The target was a maltose/galactoside acetyltransferase domain-containing protein from Bacteroidales, possibly just one domain of it.

Target sequence: MERKQMINELIIFSMRIKSYLFRHLNKLKFILLGVKLGKKPLIYNKVYLKVGRNSSIIIGDNFVFTSGNAVNPLCRNLYGCIATMPNARIQIGNNVGLSSTCIWAYKSIIIGNHVLIGGDVMLIDSDAHSLNSWDRRNSERDRENRKSEGIVIGNDVLIGTKSIILKGVHIGDRVIVGAGSVVTQDVENDCIVAGNPAKVIRKI

Starting nanobody, numbered sequentially like the target: QVQLQESGGGLVQAGGSLRLSCAASGSISKKSPWGWYRQAPGKQREFVAISLGQGSLLAGSVKGRFTISRDNAKNTVYLQMNSLEPEDTAVYYCNVETKKDDYWGQGTQVTVSA

This is the structural model for those sequences.
Amino acid sequence: MERKQMINELIIFSMRIKSYLFRHLNKLKFILLGVKLGKKPLIYNKVYLKVGRNSSIIIGDNFVFTSGNAVNPLCRNLYGCIATMPNARIQIGNNVGLSSTCIWAYKSIIIGNHVLIGGDVMLIDSDAHSLNSWDRRNSERDRENRKSEGIVIGNDVLIGTKSIILKGVHIGDRVIVGAGSVVTQDVENDCIVAGNPAKVIRKI
Amino acid sequence: QVQLQESGGGLVQAGGSLRLSCAASGSISKKSPWGWYRQAPGKQREFVAISLGQGSLLAGSVKGRFTISRDNAKNTVYLQMNSLEPEDTAVYYCNVETKKDDYWGQGTQVTVSA
């Protein structure tokens, strides 16, 4: 009769309780680790947070971060991650939505206002290792010779699921990055880009 | 090594306007994020505005009142502050992020009286 509807309602209720608990615990965790949060953050489920020594993470108002398979389907079973290496900066504007996003700043990652980032997107502003194979045999030389260059994402940007934004890339305003893209070069305002490497498909 | 010098601060009544300038001692890449932070007494430094390679980013508290602009030929970034409120009282710091390093100015005091 209505058993399936009652079971569905119980499942929804359980999810709301879990969501309430995580949102408050996440807000506290972010603040305790030194992240500057704006008003009304909603950080769902488990999110990994690593704040490097002498680094800064600043997030504006109305931040939404969905993570894992409980909140939206594109999160799947992946937890979101925000991490800074020592002396790095992450700065996120207002009305930004993330979905199981990995943001790993070696130097600087700046995200504007009204940016939506689909599930399983990676932002990494470093090669993480030297491109020289001899350097990689020595931990100190590898670390010293890796290249890092800041990422900038403008306002009103949409980044499709499973995209990768690489070091030094500046994405302009009102850009759409197609799902599964690898962005290796700057993108001018008002474009749609896609592919690996991502190229302009059309202007908006 | 880049040196930044702010100017244009001062005392102004609520509702007034000020224009801050920040001049750099050397050429700054068009792509370098270059902008303004502020720190009120007893508070942590907060983001105000950044001129990005394309476009700009403004803190929610100043959107619609402040405008950032950049003159690459003069190696200068400007912050036009309109409709000033007492809550805008702070030391305003210029910041530029180059490929190699972060640089900060000495700061300029802005005081907004009721």

All structures and outcomes here were computed, and none was measured by experiment.

## Step 1: L57F and K99G

Judged against the starting design, L57F with K99G conferred greatly diminished predicted binding. In the binder's CDR2, Leu57 had rested on the target's Gly112. In CDR3, Lys99 had made a salt bridge to the target's Glu149 and a backbone hydrogen bond to its Lys107. Glycine gave up that charge and may have loosened the loop, but no reliable pose emerged to show which replacement mattered.

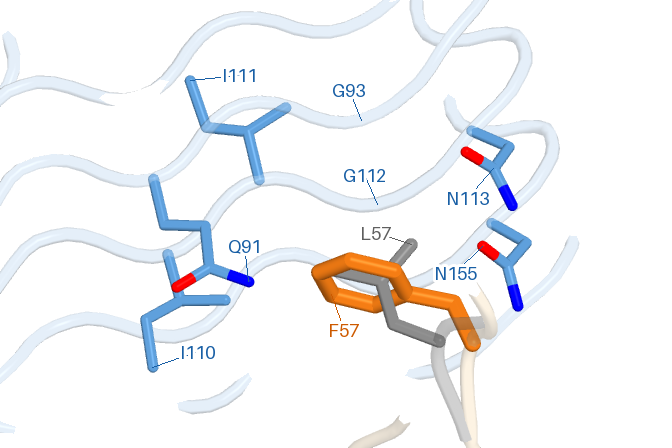
L57F laid onto the earlier pose near Gly112, with the old side chain gray, the new one orange and target residues blue. In every panel, a dashed line is a polar contact in that particular model; some don't hold up in repeat predictions, and the text doesn't count them.

## Step 2: G55R and S56D

The complex bearing G55R and S56D, both in CDR2, was predicted to be far looser than with the working design, still the original. Gly55 had only grazed the target's Asp173, and Ser56 its Asn155. The variant could not be placed with confidence, and such faint contacts did not explain why.

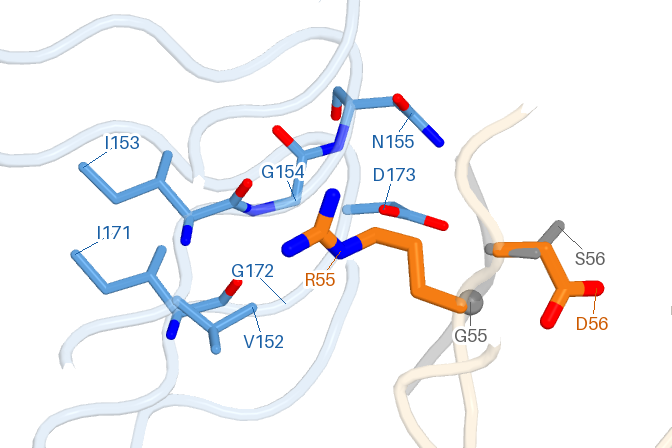
G55R and S56D laid onto the earlier pose, near the target's Asn155 and Asp173.

## Step 3: P33T and E97K

The P33T and E97K variant was expected to bind far more weakly than the working design. Pro33, in CDR1, had leaned on the target's Ile110. Glu97, in CDR3, had paired with the target's Arg89, touched Lys107 and hydrogen-bonded to Ser108. No dependable pose remained. Lysine may have been repelled by those positive neighbours, though losing the rigid proline could also have counted.

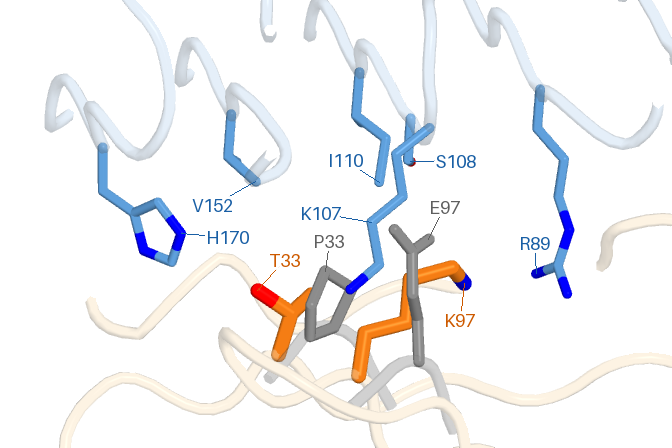
E97K and P33T, with the target's Arg89, Lys107 and Ile110.

## Step 4: K31D and L57A

The model suggested that K31D with L57A left affinity far lower than before, and it found no convincing pose. Lys31, in CDR1, had lain against the target's His170 and formed a salt bridge with Asp186, so aspartate plausibly turned attraction into repulsion. Alanine, meanwhile, removed most of the side chain that had met the target's Gly112.

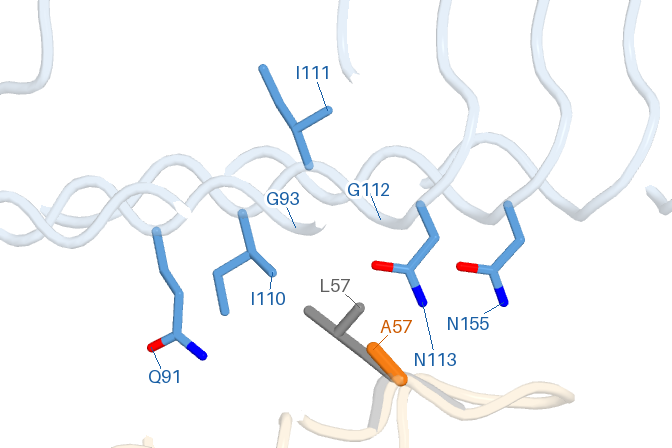
L57A laid onto the earlier pose, near the target's Gly112.

## Step 5: I50H and K99H

The predicted effect of I50H and K99H on binding was strongly negative. Ile50, in CDR2, had brushed the target's Gln91 and Ile110. Histidine, shorter than lysine and mostly uncharged, was a poor candidate to preserve the salt bridge from position 99 to the target's Glu149. With the pose uncertain, that remained an inference.

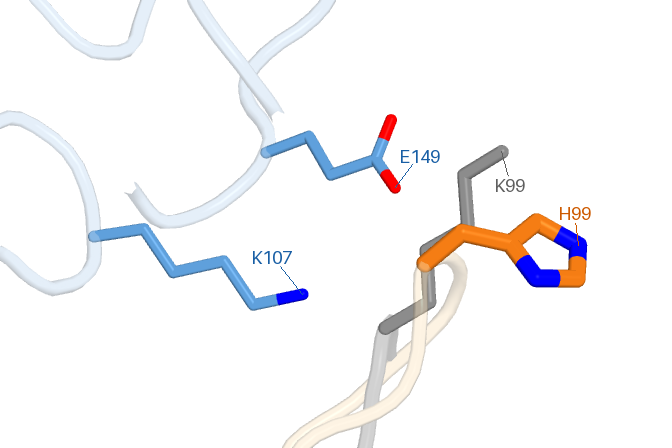
K99H, with the target's Lys107 and Glu149.

## Step 6: P33R and I50T

Judged against the working design, P33R with I50T conferred diminished predicted binding. Arg33 traded proline's contact with the target's Ile110 for a salt bridge to Asp186 and hydrogen bonds to the backbone of Gly150 and Gly168. Thr50 merely skimmed the target's Val152.

But the pose shifted. The binder's Lys31 lost its bridge to Asp186, and framework Tyr37 lost its hydrogen bonds to the target's Arg89 and Gln91. The new contacts apparently did not repay those losses.

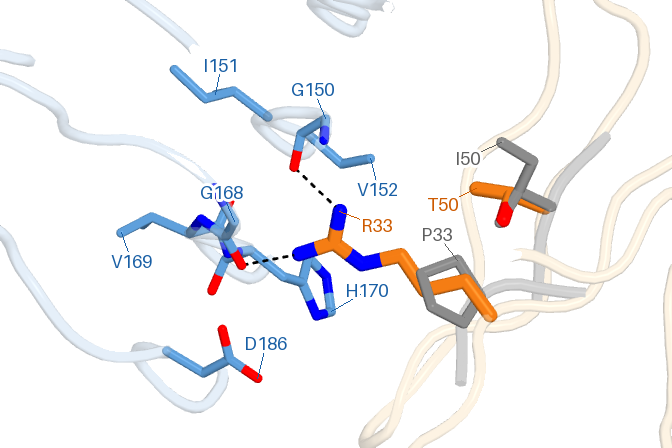
P33R and I50T near the target's Gly150, Val152, Gly168 and Asp186, with the old binder laid onto the new pose.

## Step 7: Q54S and E97S

The complex bearing Q54S and E97S was predicted to be about as tight as before, so the working design stood. In CDR2, Gln54 had touched the target's Asn189, whereas serine hydrogen-bonded to Asp173. Ser97 kept only a hydrogen bond to the target's Arg89, but the binder's Asp102 picked up a salt bridge to that arginine, perhaps compensating.

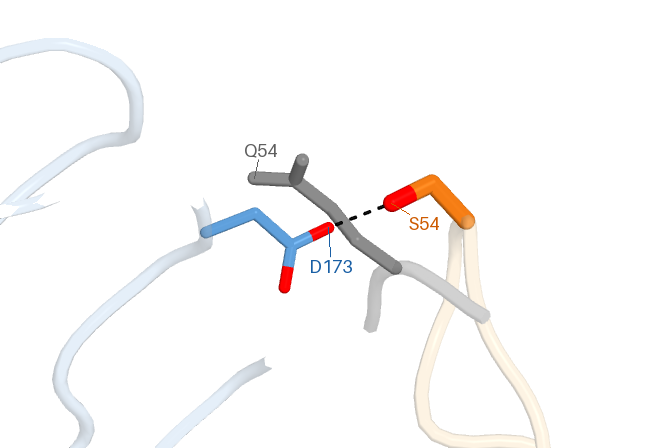
Q54S beside the target's Asp173, with the old binder laid onto the new pose.

## Step 8: Q54E and E97A

The Q54E and E97A variant was expected to bind far more strongly, and it became the working design. Glu54 formed a salt bridge with the target's Arg174 and a backbone hydrogen bond to Asp173, despite sitting near that residue's like charge. Ala97 gave up glutamate's polar contacts and only grazed the target's Arg89 and Ile110.

Elsewhere, the binder's Leu52 gained a backbone hydrogen bond to Asn155, and its Lys31 switched from Asp186 to Glu188. The bridge to Arg174 was an appealing explanation, but a smaller residue at 97 may also have let the binder settle differently.

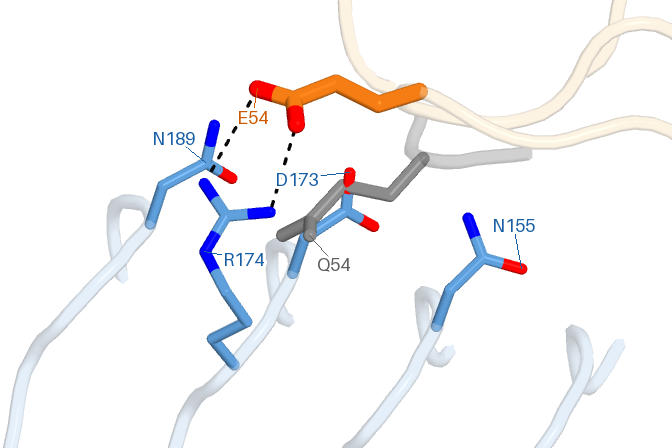
Q54E near the target's Asp173, Arg174 and Asn189, with the old binder laid onto the new pose.

## Step 9: G53N and K100D

The model suggested that G53N with K100D left affinity far below that of the working design, with no trustworthy pose. Gly53, in CDR2, had lightly touched the target's Asn155 and Asp173, and Lys100, in CDR3, had made a backbone hydrogen bond to its Lys107. Aspartate could in principle keep that bond, so the contacts offered no clear explanation.

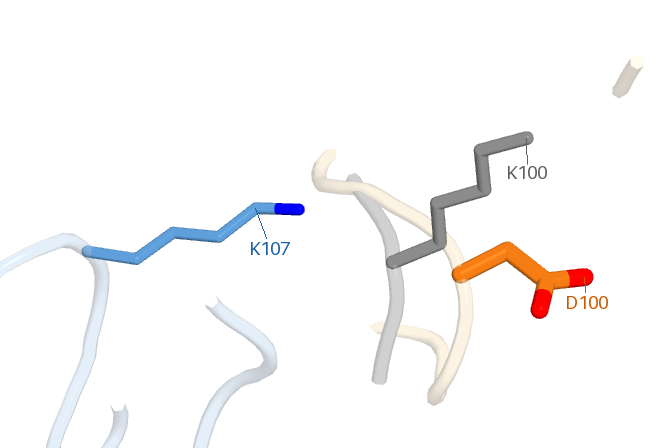
K100D beside the target's Lys107.

## Step 10: L52Y and S56R

The predicted effect of L52Y and S56R on binding was sharply negative. These CDR2 positions had made backbone hydrogen bonds to the target, Leu52 with Asn155 and Ser56 with Asn113. A loop lying that close may have had no room for larger side chains, although the model gave no firm placement to confirm it.

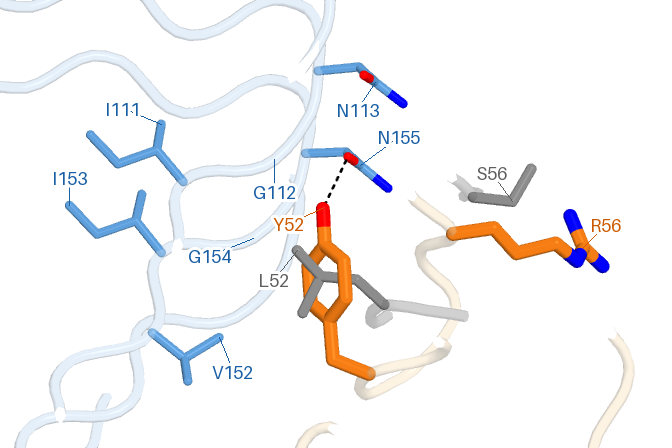
L52Y and S56R, near the target's Asn113 and Asn155.

## Step 11: P33Y and E54Y

Judged against the working design, P33Y with E54Y conferred much diminished predicted binding, and the pose became unreliable. Pro33 had nestled against the target's Ile110 and Val152, where a tyrosine ring may have been too large. Tyrosine at 54 also lacked the charge that had paired with the target's Arg174.

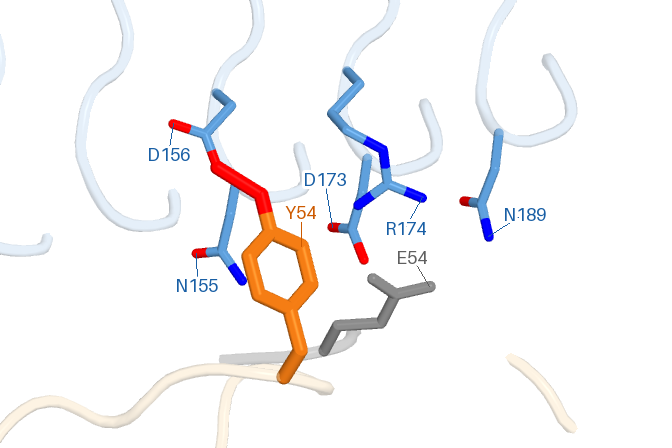
E54Y, with the target's Asp173 and Arg174.

## Step 12: K31R and S56A

The complex bearing K31R and S56A was predicted to be tighter, and both replacements were carried forward. Lys31 had bridged to the target's Glu188. Arginine, with its broad charged tip, reached Asp186 as well and stayed against His170. Ala56 kept the backbone hydrogen bond to the target's Asn113, which needed no serine hydroxyl. The visible gain was at 31, but neither replacement was tested alone.

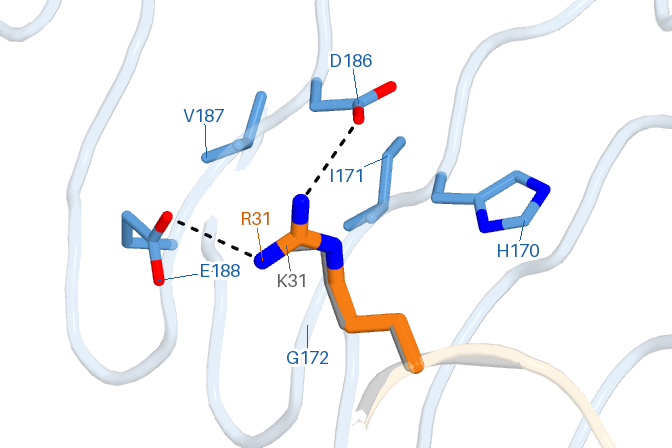
K31R, with the target's His170, Asp186 and Glu188.

## Step 13: W34M and L52V

The W34M and L52V variant was expected to bind more strongly still, and it took over as the working design. Position 34, in CDR1, made no steady target contact before or after. Val52 kept the backbone hydrogen bond to the target's Asn155 and now fitted against Ile110 and Gly112. The binder's Ile50 also settled onto Ile110, and its Glu54 onto Asp173. The shorter valine may have seated CDR2 more snugly, though methionine could have helped indirectly.

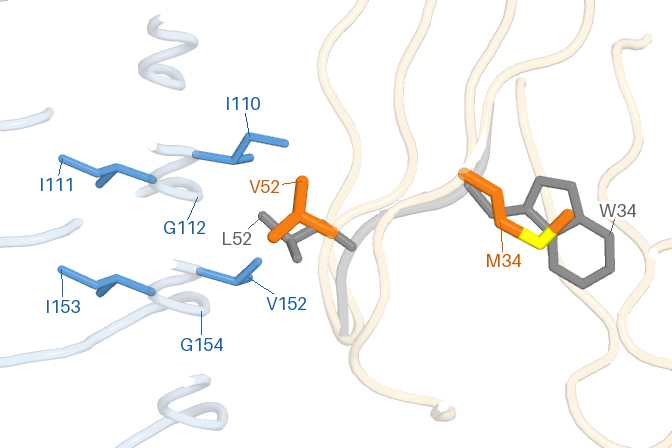
L52V and W34M, with the target's Ile110 and Gly112.

## Step 14: E54N and K99F

The model suggested that E54N with K99F left affinity far lower than before. By now Lys99 lay along the target's Gly168 and His170, hydrogen-bonded to the backbone of Gly150 and Gly168, and bridged to Asp186. Phenylalanine could not supply that charge, nor could Asn54 keep the salt bridge to the target's Arg174. Either loss might have explained why no credible pose appeared.

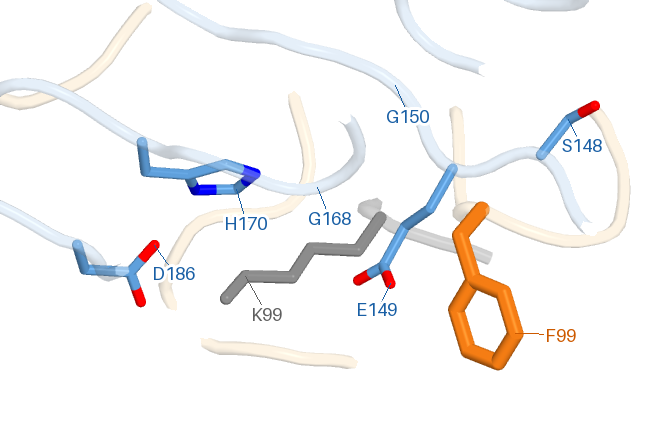
K99F, with the target's Gly150, Gly168, His170 and Asp186.

## Step 15: P33L and L57E

The predicted effect of P33L and L57E on binding was heavily negative, and the pose was unresolved. Leucine kept position 33 hydrophobic, but lacked the compact ring that had met the target's Ile110 and Val152. Leu57 had been covering the target's Gln91 and Gly93, where glutamate may have buried a charge without a partner.

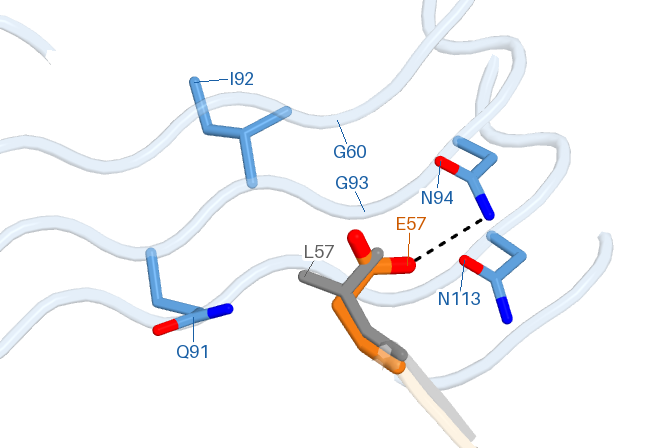
L57E, near the target's Gln91 and Gly93.

## Step 16: R31K and L57F

Judged against the working design, R31K with L57F conferred essentially no change in predicted binding and was not kept. Lys31 held the target's Glu188 but let go of Asp186, while Phe57 spread across its Gln91, Ile92 and Gly93. A loss and a gain may have cancelled, or both may have mattered little. Phenylalanine was tolerated here, which cast suspicion on K99G in the first step, though the surrounding design had since changed.

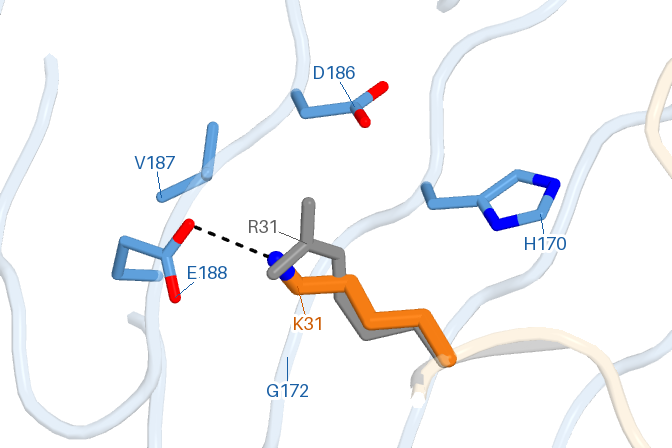
R31K, with the target's His170, Asp186 and Glu188.

## Step 17: I50T and N95M

The complex bearing I50T and N95M was predicted to be about as tight as with the working design, which stayed. Thr50 exchanged isoleucine's packing against the target's Gln91 and Ile110 for a hydrogen bond to Gln91. In CDR3, Met95 lost asparagine's hydrogen bond to the target's Arg89, and the binder's Tyr37 lost its own. Those bonds were apparently dispensable here.

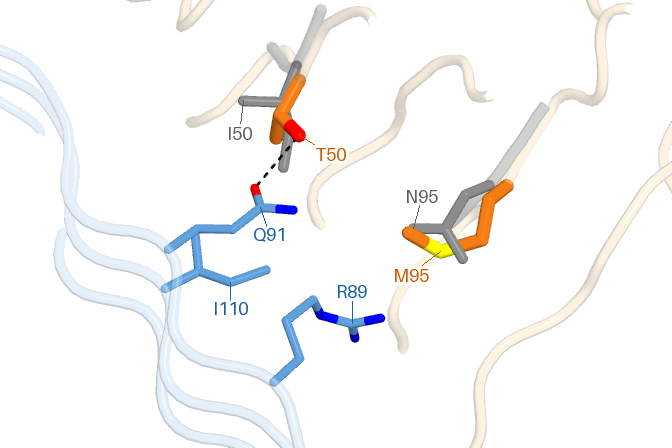
I50T and N95M, with the target's Arg89, Gln91 and Ile110.

## What the target wanted

The best design came from step 13 and carried K31R, W34M, L52V, Q54E, S56A and E97A. It had a confidently modelled interface and was predicted to bind far better than the start.

Final sequence: QVQLQESGGGLVQAGGSLRLSCAASGSISKRSPMGWYRQAPGKQREFVAISVGEGALLAGSVKGRFTISRDNAKNTVYLQMNSLEPEDTAVYYCNVATKKDDYWGQGTQVTVSA

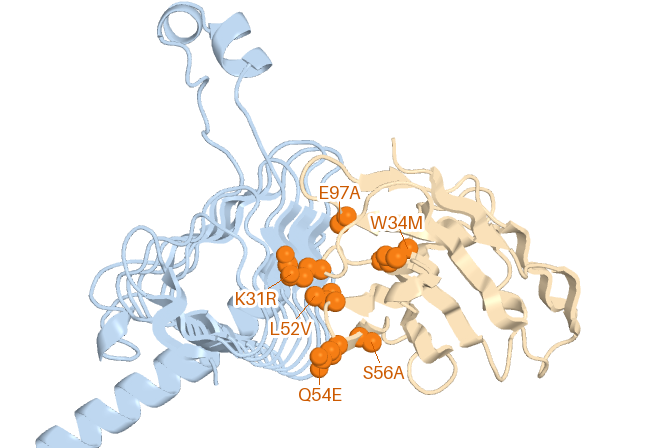
The final complex, with the target pale blue, the binder pale orange and side chains that differ from the start as orange spheres.

Since replacements came in pairs, these lessons were inferences. The predictions favored matched charges: arginine or lysine at binder position 31 facing the target's Asp186 and Glu188, lysine at 99 near Asp186, and glutamate at 54 facing Arg174. The binder's Asp101 and Asp102 complemented the target's Lys107 and Arg89.

They also favored compact nonpolar side chains around the target's Ile110, with proline at binder position 33, valine at 52 and alanine at 97, while 50 accepted isoleucine or threonine. Leucine or phenylalanine suited 57, over the target's Gln91 and Gly93. Small residues at 52 and 56 went with backbone hydrogen bonds to its Asn155 and Asn113.

The predictions disfavored designs that replaced the binder's Pro33, Lys99 or CDR2 glycines, put bulk at 52 and 56, shrank or charged 57, or reversed the charge at 31, 97 or 100.